# A minibinder for a bacterial TIR domain

An arginine stands out among the valines, leucines and alanines of a helix on the target, a TIR domain-containing protein from an Acidobacteriota bacterium. Facing it is an 81-residue helical minibinder. All structures and binding outcomes here come from computation, and none has been measured.

Target sequence: MALKLYIAYGTDADQVIALRLQALAAVNGLSVYVPPAYTRQPRSALDPQSDARLRESDVIIGVITVAISEVCRQELNAAKASGKKTIVIAKPALASWLEPYFPGDLVVIDPLDPAAAEQAIVEFLTKAEIAQQARKTLIALGTLALGLWLFTPRE

Starting binder: MKLSDEERDYARFFIYAAENYGKERFALHVNVLRKAAKSPKARSLLSPSAVRQFDDFADYYDEFGGDLEKVVEAFKAALRA

Structure prediction before any mutation:
Amino acid sequence: MALKLYIAYGTDADQVIALRLQALAAVNGLSVYVPPAYTRQPRSALDPQSDARLRESDVIIGVITVAISEVCRQELNAAKASGKKTIVIAKPALASWLEPYFPGDLVVIDPLDPAAAEQAIVEFLTKAEIAQQARKTLIALGTLALGLWLFTPRE
Amino acid sequence: MKLSDEERDYARFFIYAAENYGKERFALHVNVLRKAAKSPKARSLLSPSAVRQFDDFADYYDEFGGDLEKVVEAFKAALRA
């Protein structure tokens, strides 16, 4: 049974990162839903497919490197309201802005210390008691953090 | 031929990767896409459209001998159609 992930990306720039992570995750036995670009139009409610995939997910991953769109905010709020295990990954410049909304669930990506981000994500997933506890599964989930850092544009 | 919404998302992703990763990182990226498209386990976790797009990206990269500018232009042209 494959672990099911949902990436709530902040803007279209973050979708590019999410699609790369989806391919990498699939190689490592993880199912990742990346909402299509057309779902990011301002709306009163989430796209029905995105809502269904969010409800099916085991973990919600926020990827926010520029800004947080209204749709992304709706996704993260729905995840919290549904009690979904959620982690938000952000650039340092956004950390102080995001911390009040995601206390204890914010991972700051430091391009000079990619191993710290990887370790934080692995610790989060271990703490969340994900059903697949095999060593290979934890290594695969840590690969998502490294992949995110390696393919995030530098500033 | 007109790309579906999902295919357009993957075309933008590939253009971004080609423009931002440099030759060595892009080659690693292509290898991940090939592995995802050919592994039965990975394919079962992806949509048929994603599998086809990953396979097409890898094929274009090989066809153009790793010339990233030609790969990028092919996908930009497809987005304009």

That arginine is target Arg20. Each trial mutates the parent, meaning the best binder so far.

## Helix 2 and the hydrophobic patch

Problem: What does V32W+K35L do to the starting design?

Solution: Predicted binding is weaker, and the variant cannot be placed reliably. In the parent, Val32 packs against target Ala23 and Leu24, and Lys35 against target Val27. Tryptophan may be too bulky here, though either mutation could be responsible.

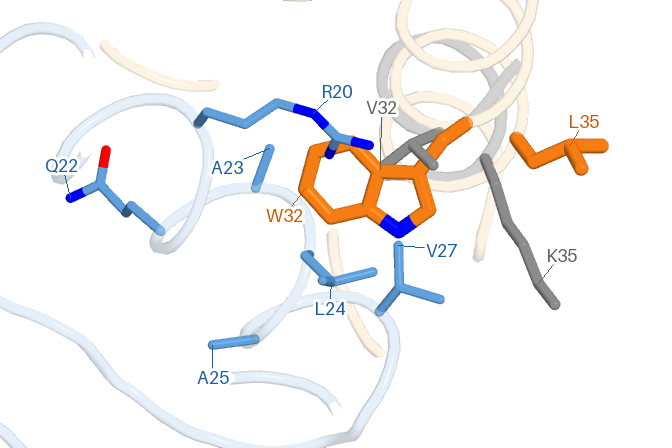
V32W+K35L overlaid on the parent's pose near target Ala23, Leu24 and Val27, with old side chains gray, new ones orange and target residues blue. In every panel, a dashed line is a polar contact in that particular model; a bond that most other predictions lack is treated as absent in the text.

Problem: How does N20E+V32I compare?

Solution: Predicted binding is about the same, so the parent stays. Ile32, one carbon larger than valine, covers the same target residues, Ala23 and Leu24. Binder position 20 has no lasting contact before or after.

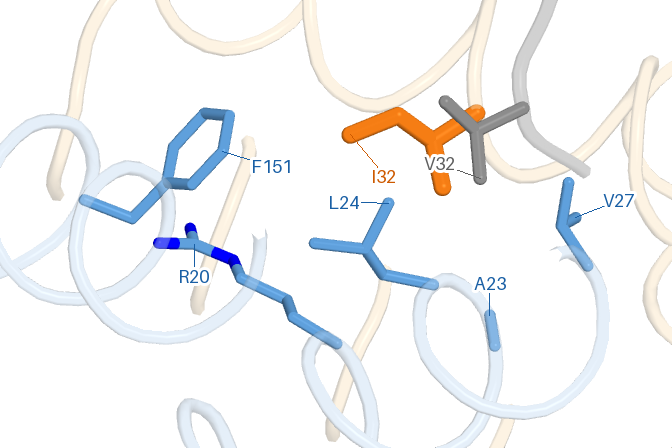
V32I beside target Arg20, Ala23 and Leu24.

## Helix 1 and the rim of the site

Problem: What follows from D9N+F13L+Y21L?

Solution: The variant is a poorer predicted binder, with an uncertain position. The parent's Asp9 hydrogen-bonds to target Gln15 and the Ala37 backbone, Phe13 lies on target Leu19 and Arg20, and Tyr21 meets target Phe151. A charge and both rings go at once, so the cause is unresolved.

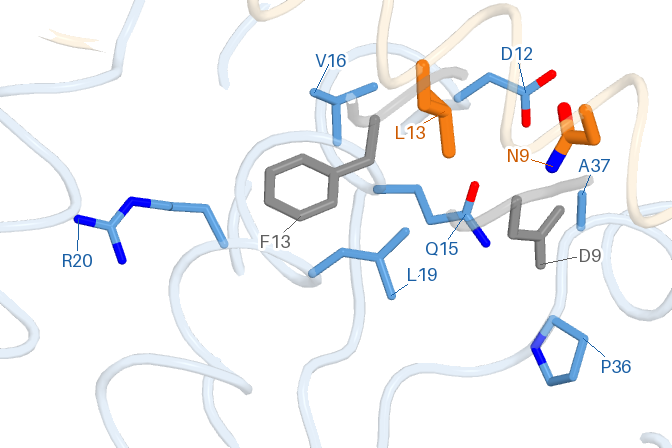
D9N+F13L overlaid on the parent's pose near target Gln15, Leu19, Arg20 and Ala37.

Problem: What is the effect of D5P+L45I+F54Y?

Solution: The modelled interface is no better or worse overall, and the mutations are dropped. Pro5 keeps the contact with target Tyr38, and Tyr54 the one with target Ala23. In helix 3, Ile45 holds target Gly29, Leu30 and Ser31 but loses Ala26. These positions seem to allow some variation.

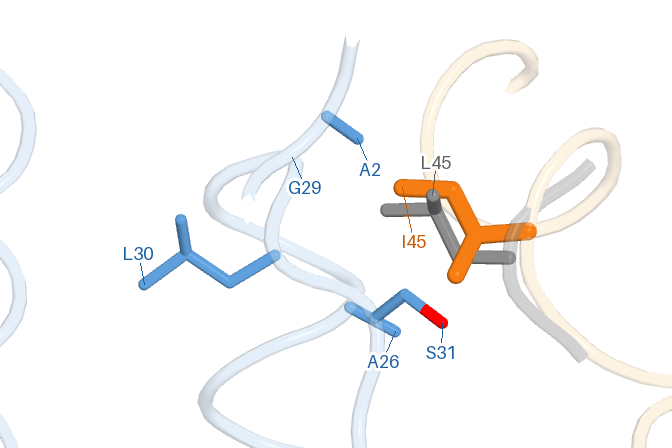
L45I beside target Ala26, Gly29, Leu30 and Ser31.

Problem: How does F13L+Y16I+K35I fare?

Solution: It is predicted to impair binding, and no dependable complex emerges. It removes the rings that cover target Leu19 and Arg20 (Phe13) and Val16 (Tyr16), along with the lysine on target Val27. Smaller side chains may leave this surface poorly covered.

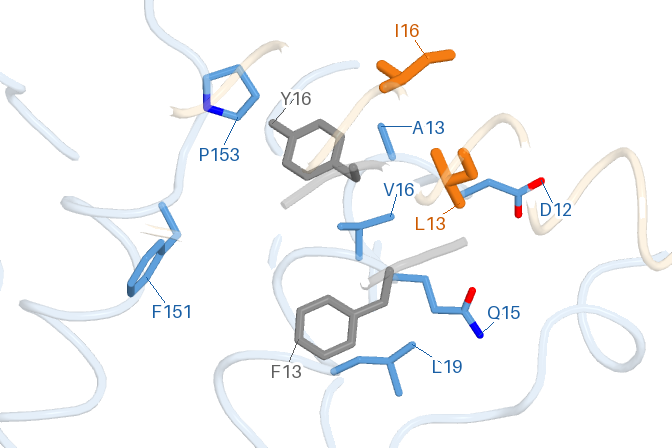
F13L+Y16I overlaid on the parent's pose near target Val16, Leu19 and Phe151.

Problem: What happens with R12E+L45M+F54Y?

Solution: The modelled interface deteriorates, leaving the binder's placement unclear. Arg12 only grazes target Ala37 in the parent, while Leu45 fits against target Ala26 and the stretch from Gly29 to Ser31. F54Y was tolerated in another combination, so the charge reversal or the flexible methionine is more suspect.

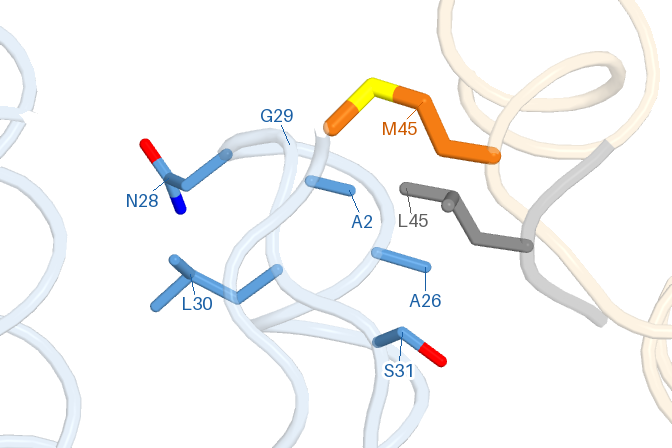
L45M overlaid on the parent's pose near target Ala26, Gly29, Leu30 and Ser31.

Problem: Where does Y21W+K35I+L46R lead?

Solution: Predicted binding is weaker, with no trustworthy arrangement of the chains. The parent's Tyr21 touches target Phe151, Lys35 touches Val27, and Leu46 rests on Gln22 and Ala26. A charge in that last, partly nonpolar spot could be costly, but it is not tested alone.

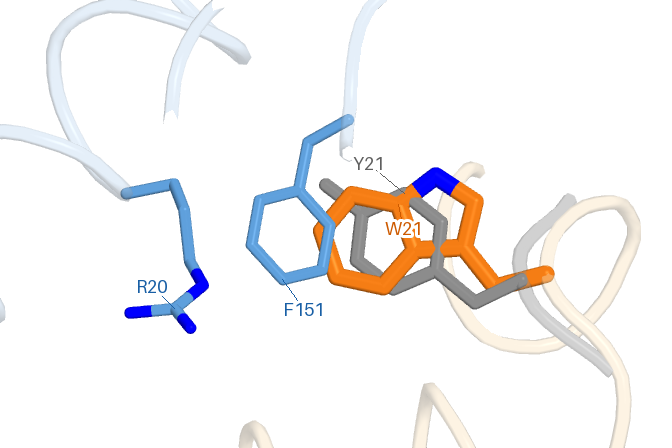
Y21W overlaid on the parent's pose near target Arg20 and Phe151.

Problem: What does D5Q+Y21Q+K35Y bring?

Solution: It is predicted to destabilize the complex, whose geometry becomes doubtful. The replaced residues pack on target Tyr38, Phe151 and Val27, respectively. Every replacement of Lys35 so far has accompanied a setback, though always alongside other mutations.

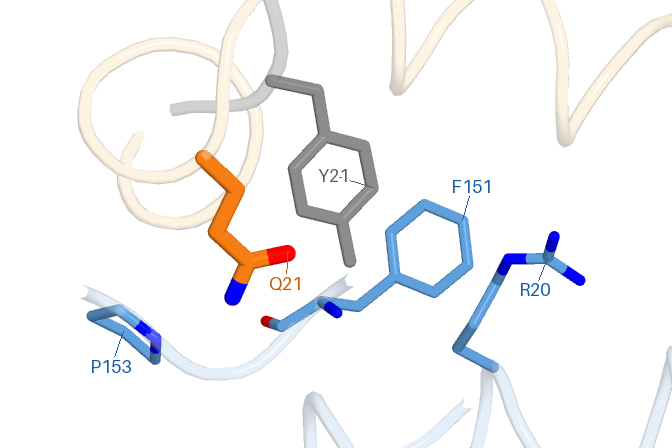
Y21Q overlaid on the parent's pose near target Arg20, Phe151 and Pro153.

Problem: How does the binder respond to D5V+Y16T+K41H?

Solution: It becomes a poorer predicted binder without a well-defined pose. The parent's Asp5 lies on target Tyr38, and Lys41 just brushes target Gly29. Threonine may be too short to replace Tyr16 on target Val16, echoing the earlier trial with isoleucine.

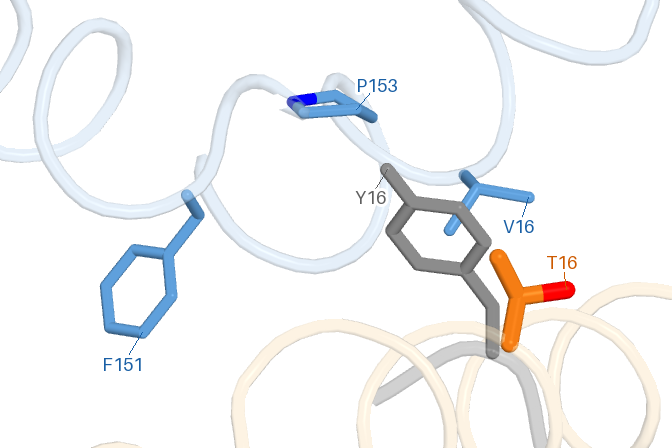
Y16T overlaid on the parent's pose near target Val16, Phe151 and Pro153.

## Around target Leu19 and Arg20

Problem: What comes of F13I+A50R?

Solution: Predicted binding is much stronger, and this variant becomes the parent. Where Ala50 had no stable contact, Arg50 reaches from helix 4 to pack on target Leu19 and Gln22 and hydrogen-bond to Gln22 and the Val34 backbone. Arginine suits such a spot, having a nonpolar stem and a tip that donates hydrogen bonds.

Ile13 keeps target Leu19 and trades Arg20 for Gln15. Elsewhere, binder Glu6 gains target Tyr38, Tyr10 loses its hydrogen bond to target Gln22, and Tyr21 leaves target Phe151. Arg50's new contacts are a plausible cause of the gain, but the mutations are not separated.

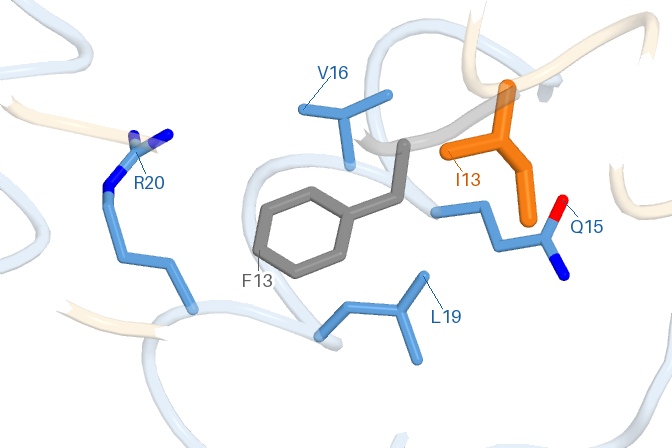
F13I beside target Gln15, Val16, Leu19 and Arg20.

Problem: What does N20E+Y21R do to this parent?

Solution: The modelled interface deteriorates. Tyr21, which now packs on target Val16 and hydrogen-bonds to target Arg20, gives way to an arginine near Arg20's positive charge. Repulsion is a likely contributor, as binder Glu20 hardly meets the target. Binder Asp9 also loses its hydrogen bond to target Gln15.

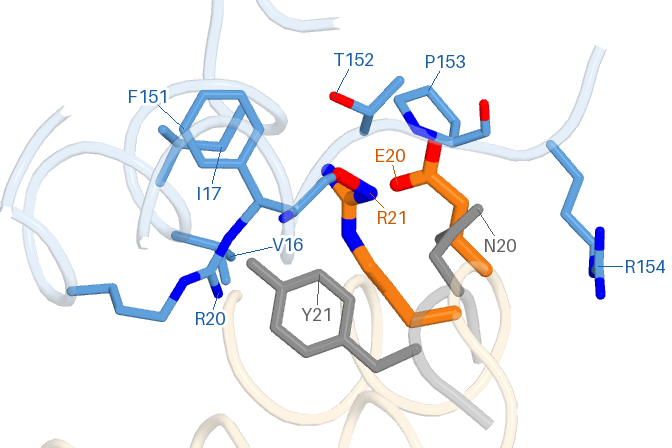
N20E+Y21R near target Val16, Arg20 and Pro153.

Problem: And Y21H+R25K+L28S?

Solution: Predicted binding is essentially unchanged, and the parent is retained. His21 only skims target Val16 and lacks tyrosine's bond to Arg20. Ser28, replacing a leucine that grazed target Leu148, hydrogen-bonds to target Arg20 and may compensate. Lys25 still packs on target Phe151, with the backbone hydrogen bond moving from Phe151 to Leu150.

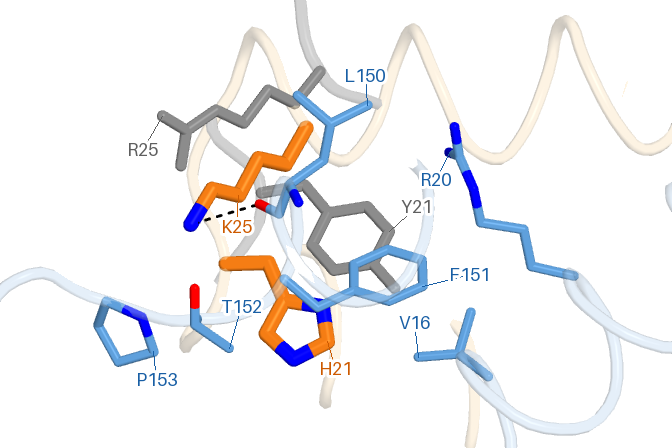
Y21H+R25K near target Val16, Arg20, Leu150 and Phe151.

## Helix 2 and its surroundings

Problem: What is the result of E6K+L33V+L46T?

Solution: The variant is a far poorer predicted binder and cannot be positioned with confidence. In the parent, Glu6 meets target Tyr38, Leu33 lightly touches target Leu19, Arg20 and Ala23, and Leu46 covers target Gln22 and Ala26. Shortening both leucines may leave gaps, though the charge reversal could also matter.

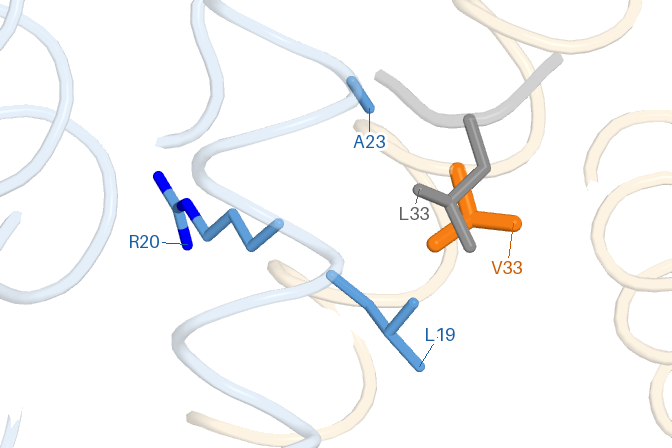
L33V beside target Leu19, Arg20 and Ala23.

Problem: What changes with R12M+K35R?

Solution: Predicted binding holds level, and neither mutation is kept. Arg35 packs on target Val27 as lysine does, presumably through its similar stem. Met12 gives up what was only a faint contact with target Asp12.

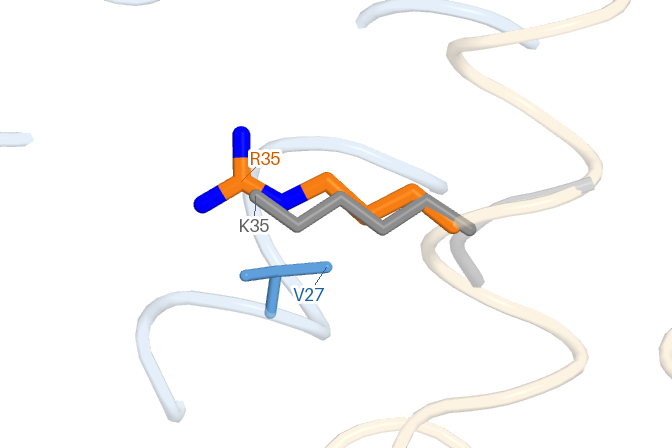
K35R beside target Val27.

Problem: How does E24A+V32I+F64E perform?

Solution: It is predicted to improve binding and becomes the parent. Ile32 keeps valine's contacts with target Arg20 and Leu24 and extends to Leu148. Binder Ile13 gains target Asp12, Ala17 gains Val16 and Asp9 gains Tyr38, while Lys35 leaves Val27.

Fuller hydrophobic packing may help, but V32I brought no gain in its earlier combination. Positions 24 and 64 make no lasting target contact, so any contribution from them is presumably indirect.

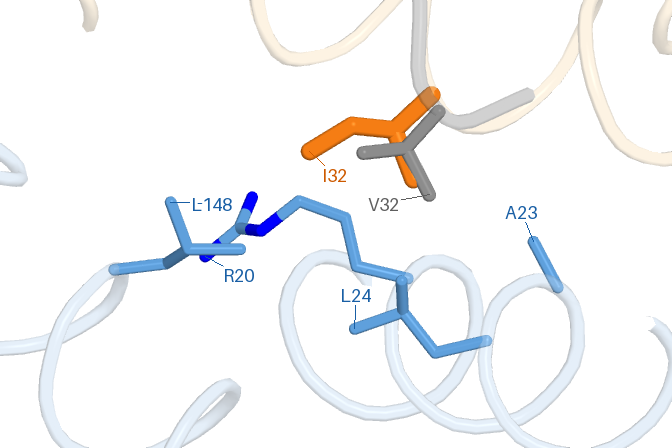
V32I beside target Arg20, Leu24 and Leu148.

Problem: What does L33F+K76E do?

Solution: It is predicted to destabilize the complex severely. Leu33 now packs on target Leu19 and Arg20, whereas Phe33 touches Leu19 and Ala23. Binder Tyr10 loses target Leu19, and binder Arg12 loses the parent's salt bridge with target Asp12. Since position 76 stays clear of the target, the ring may be displacing helix 1.

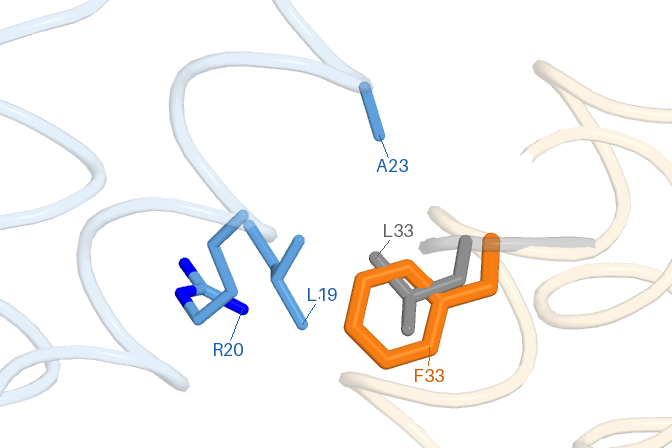
L33F beside target Leu19, Arg20 and Ala23.

## Helix 1 and its neighbours

Problem: How does A17F+N20E+K23A turn out?

Solution: Predicted binding is much weaker. Phe17 touches target Val16 just as alanine does, and binder positions 20 and 23 make no steady contact. Binder Glu6 and Asp9 lose target Tyr38, and Arg12 loses its hydrogen bond to target Gln15. The large ring may wedge helix 1 out of place.

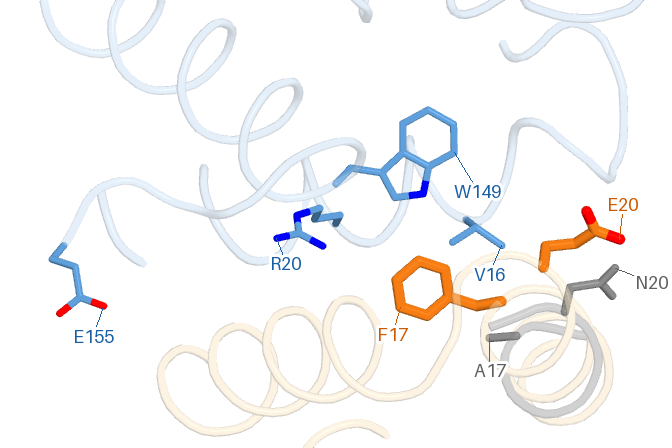
A17F+N20E near target Val16 and Arg20.

Problem: What is the outcome of Y16L+S47E?

Solution: The modelled interface deteriorates sharply. Tyr16 spans target Asp12, Ala13 and Val16, while leucine reaches only Asp12. Unlike serine, Glu47 packs on target Tyr33 and forms a salt bridge with target Arg53, but binder Asp9 and Arg12 lose their bonds to target Gln15 and Asp12. Lost coverage at position 16 would fit the earlier isoleucine and threonine trials.

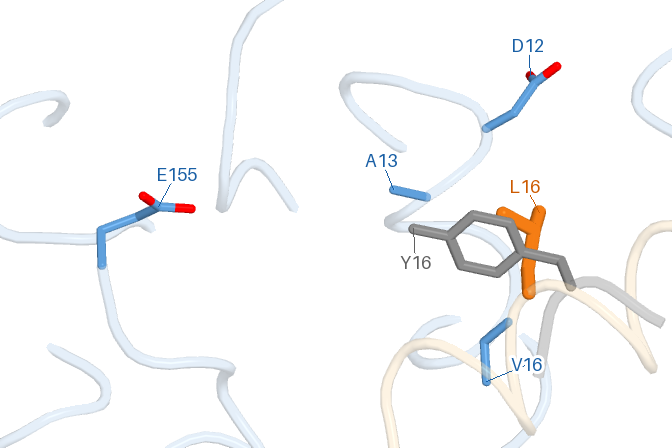
Y16L beside target Asp12, Ala13 and Val16.

Problem: What about A18L+L33F?

Solution: This variant is a much poorer predicted binder. Position 18 stays off the target, and Phe33 adds target Ala23 to leucine's Leu19 and Arg20. Yet binder Tyr10 again loses target Leu19, and Asp9 loses its bond to target Gln15. Seeing a large drop with different partner mutations strengthens the inference that phenylalanine crowds this spot.

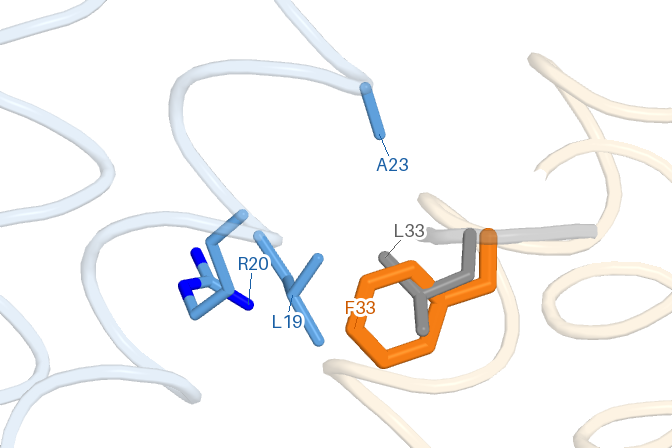
L33F beside target Leu19, Arg20 and Ala23.

## The whole interface

The best design carries F13I+E24A+V32I+A50R+F64E. Its predicted binding is far stronger than the starting design's, and its interface is modelled with confidence.

Final binder: MKLSDEERDYARIFIYAAENYGKARFALHVNILRKAAKSPKARSLLSPSRVRQFDDFADYYDEEGGDLEKVVEAFKAALRA

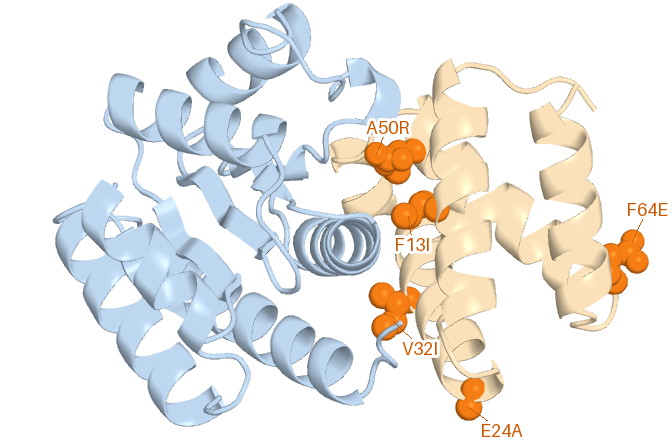
The final complex, with the target pale blue, the binder pale orange and the side chains that differ from the start as orange spheres.

The predictions favor closely fitted nonpolar side chains along the target helix from Val16 to Ala26. On the binder, these are isoleucine at 13, isoleucine or valine at 32, leucine at 33, 45 and 46, and an aromatic ring at 54. Tyr16 and a small Ala17 cover target Val16.

They also favor polar partners around that core: Arg50 for target Gln22 and the Val34 backbone, Asp9 for target Gln15 and the Ala37 backbone, and Tyr21 and His29 for target Arg20. Binder Arg12 pairs with target Asp12, although methionine was tolerated there in an earlier parent.

The models argue against arginine at 21, phenylalanine at 17 or 33, tryptophan at 32, smaller side chains at 16, and polar replacements for Leu46. Because every mutation came in a combination, each of these preferences remains an inference.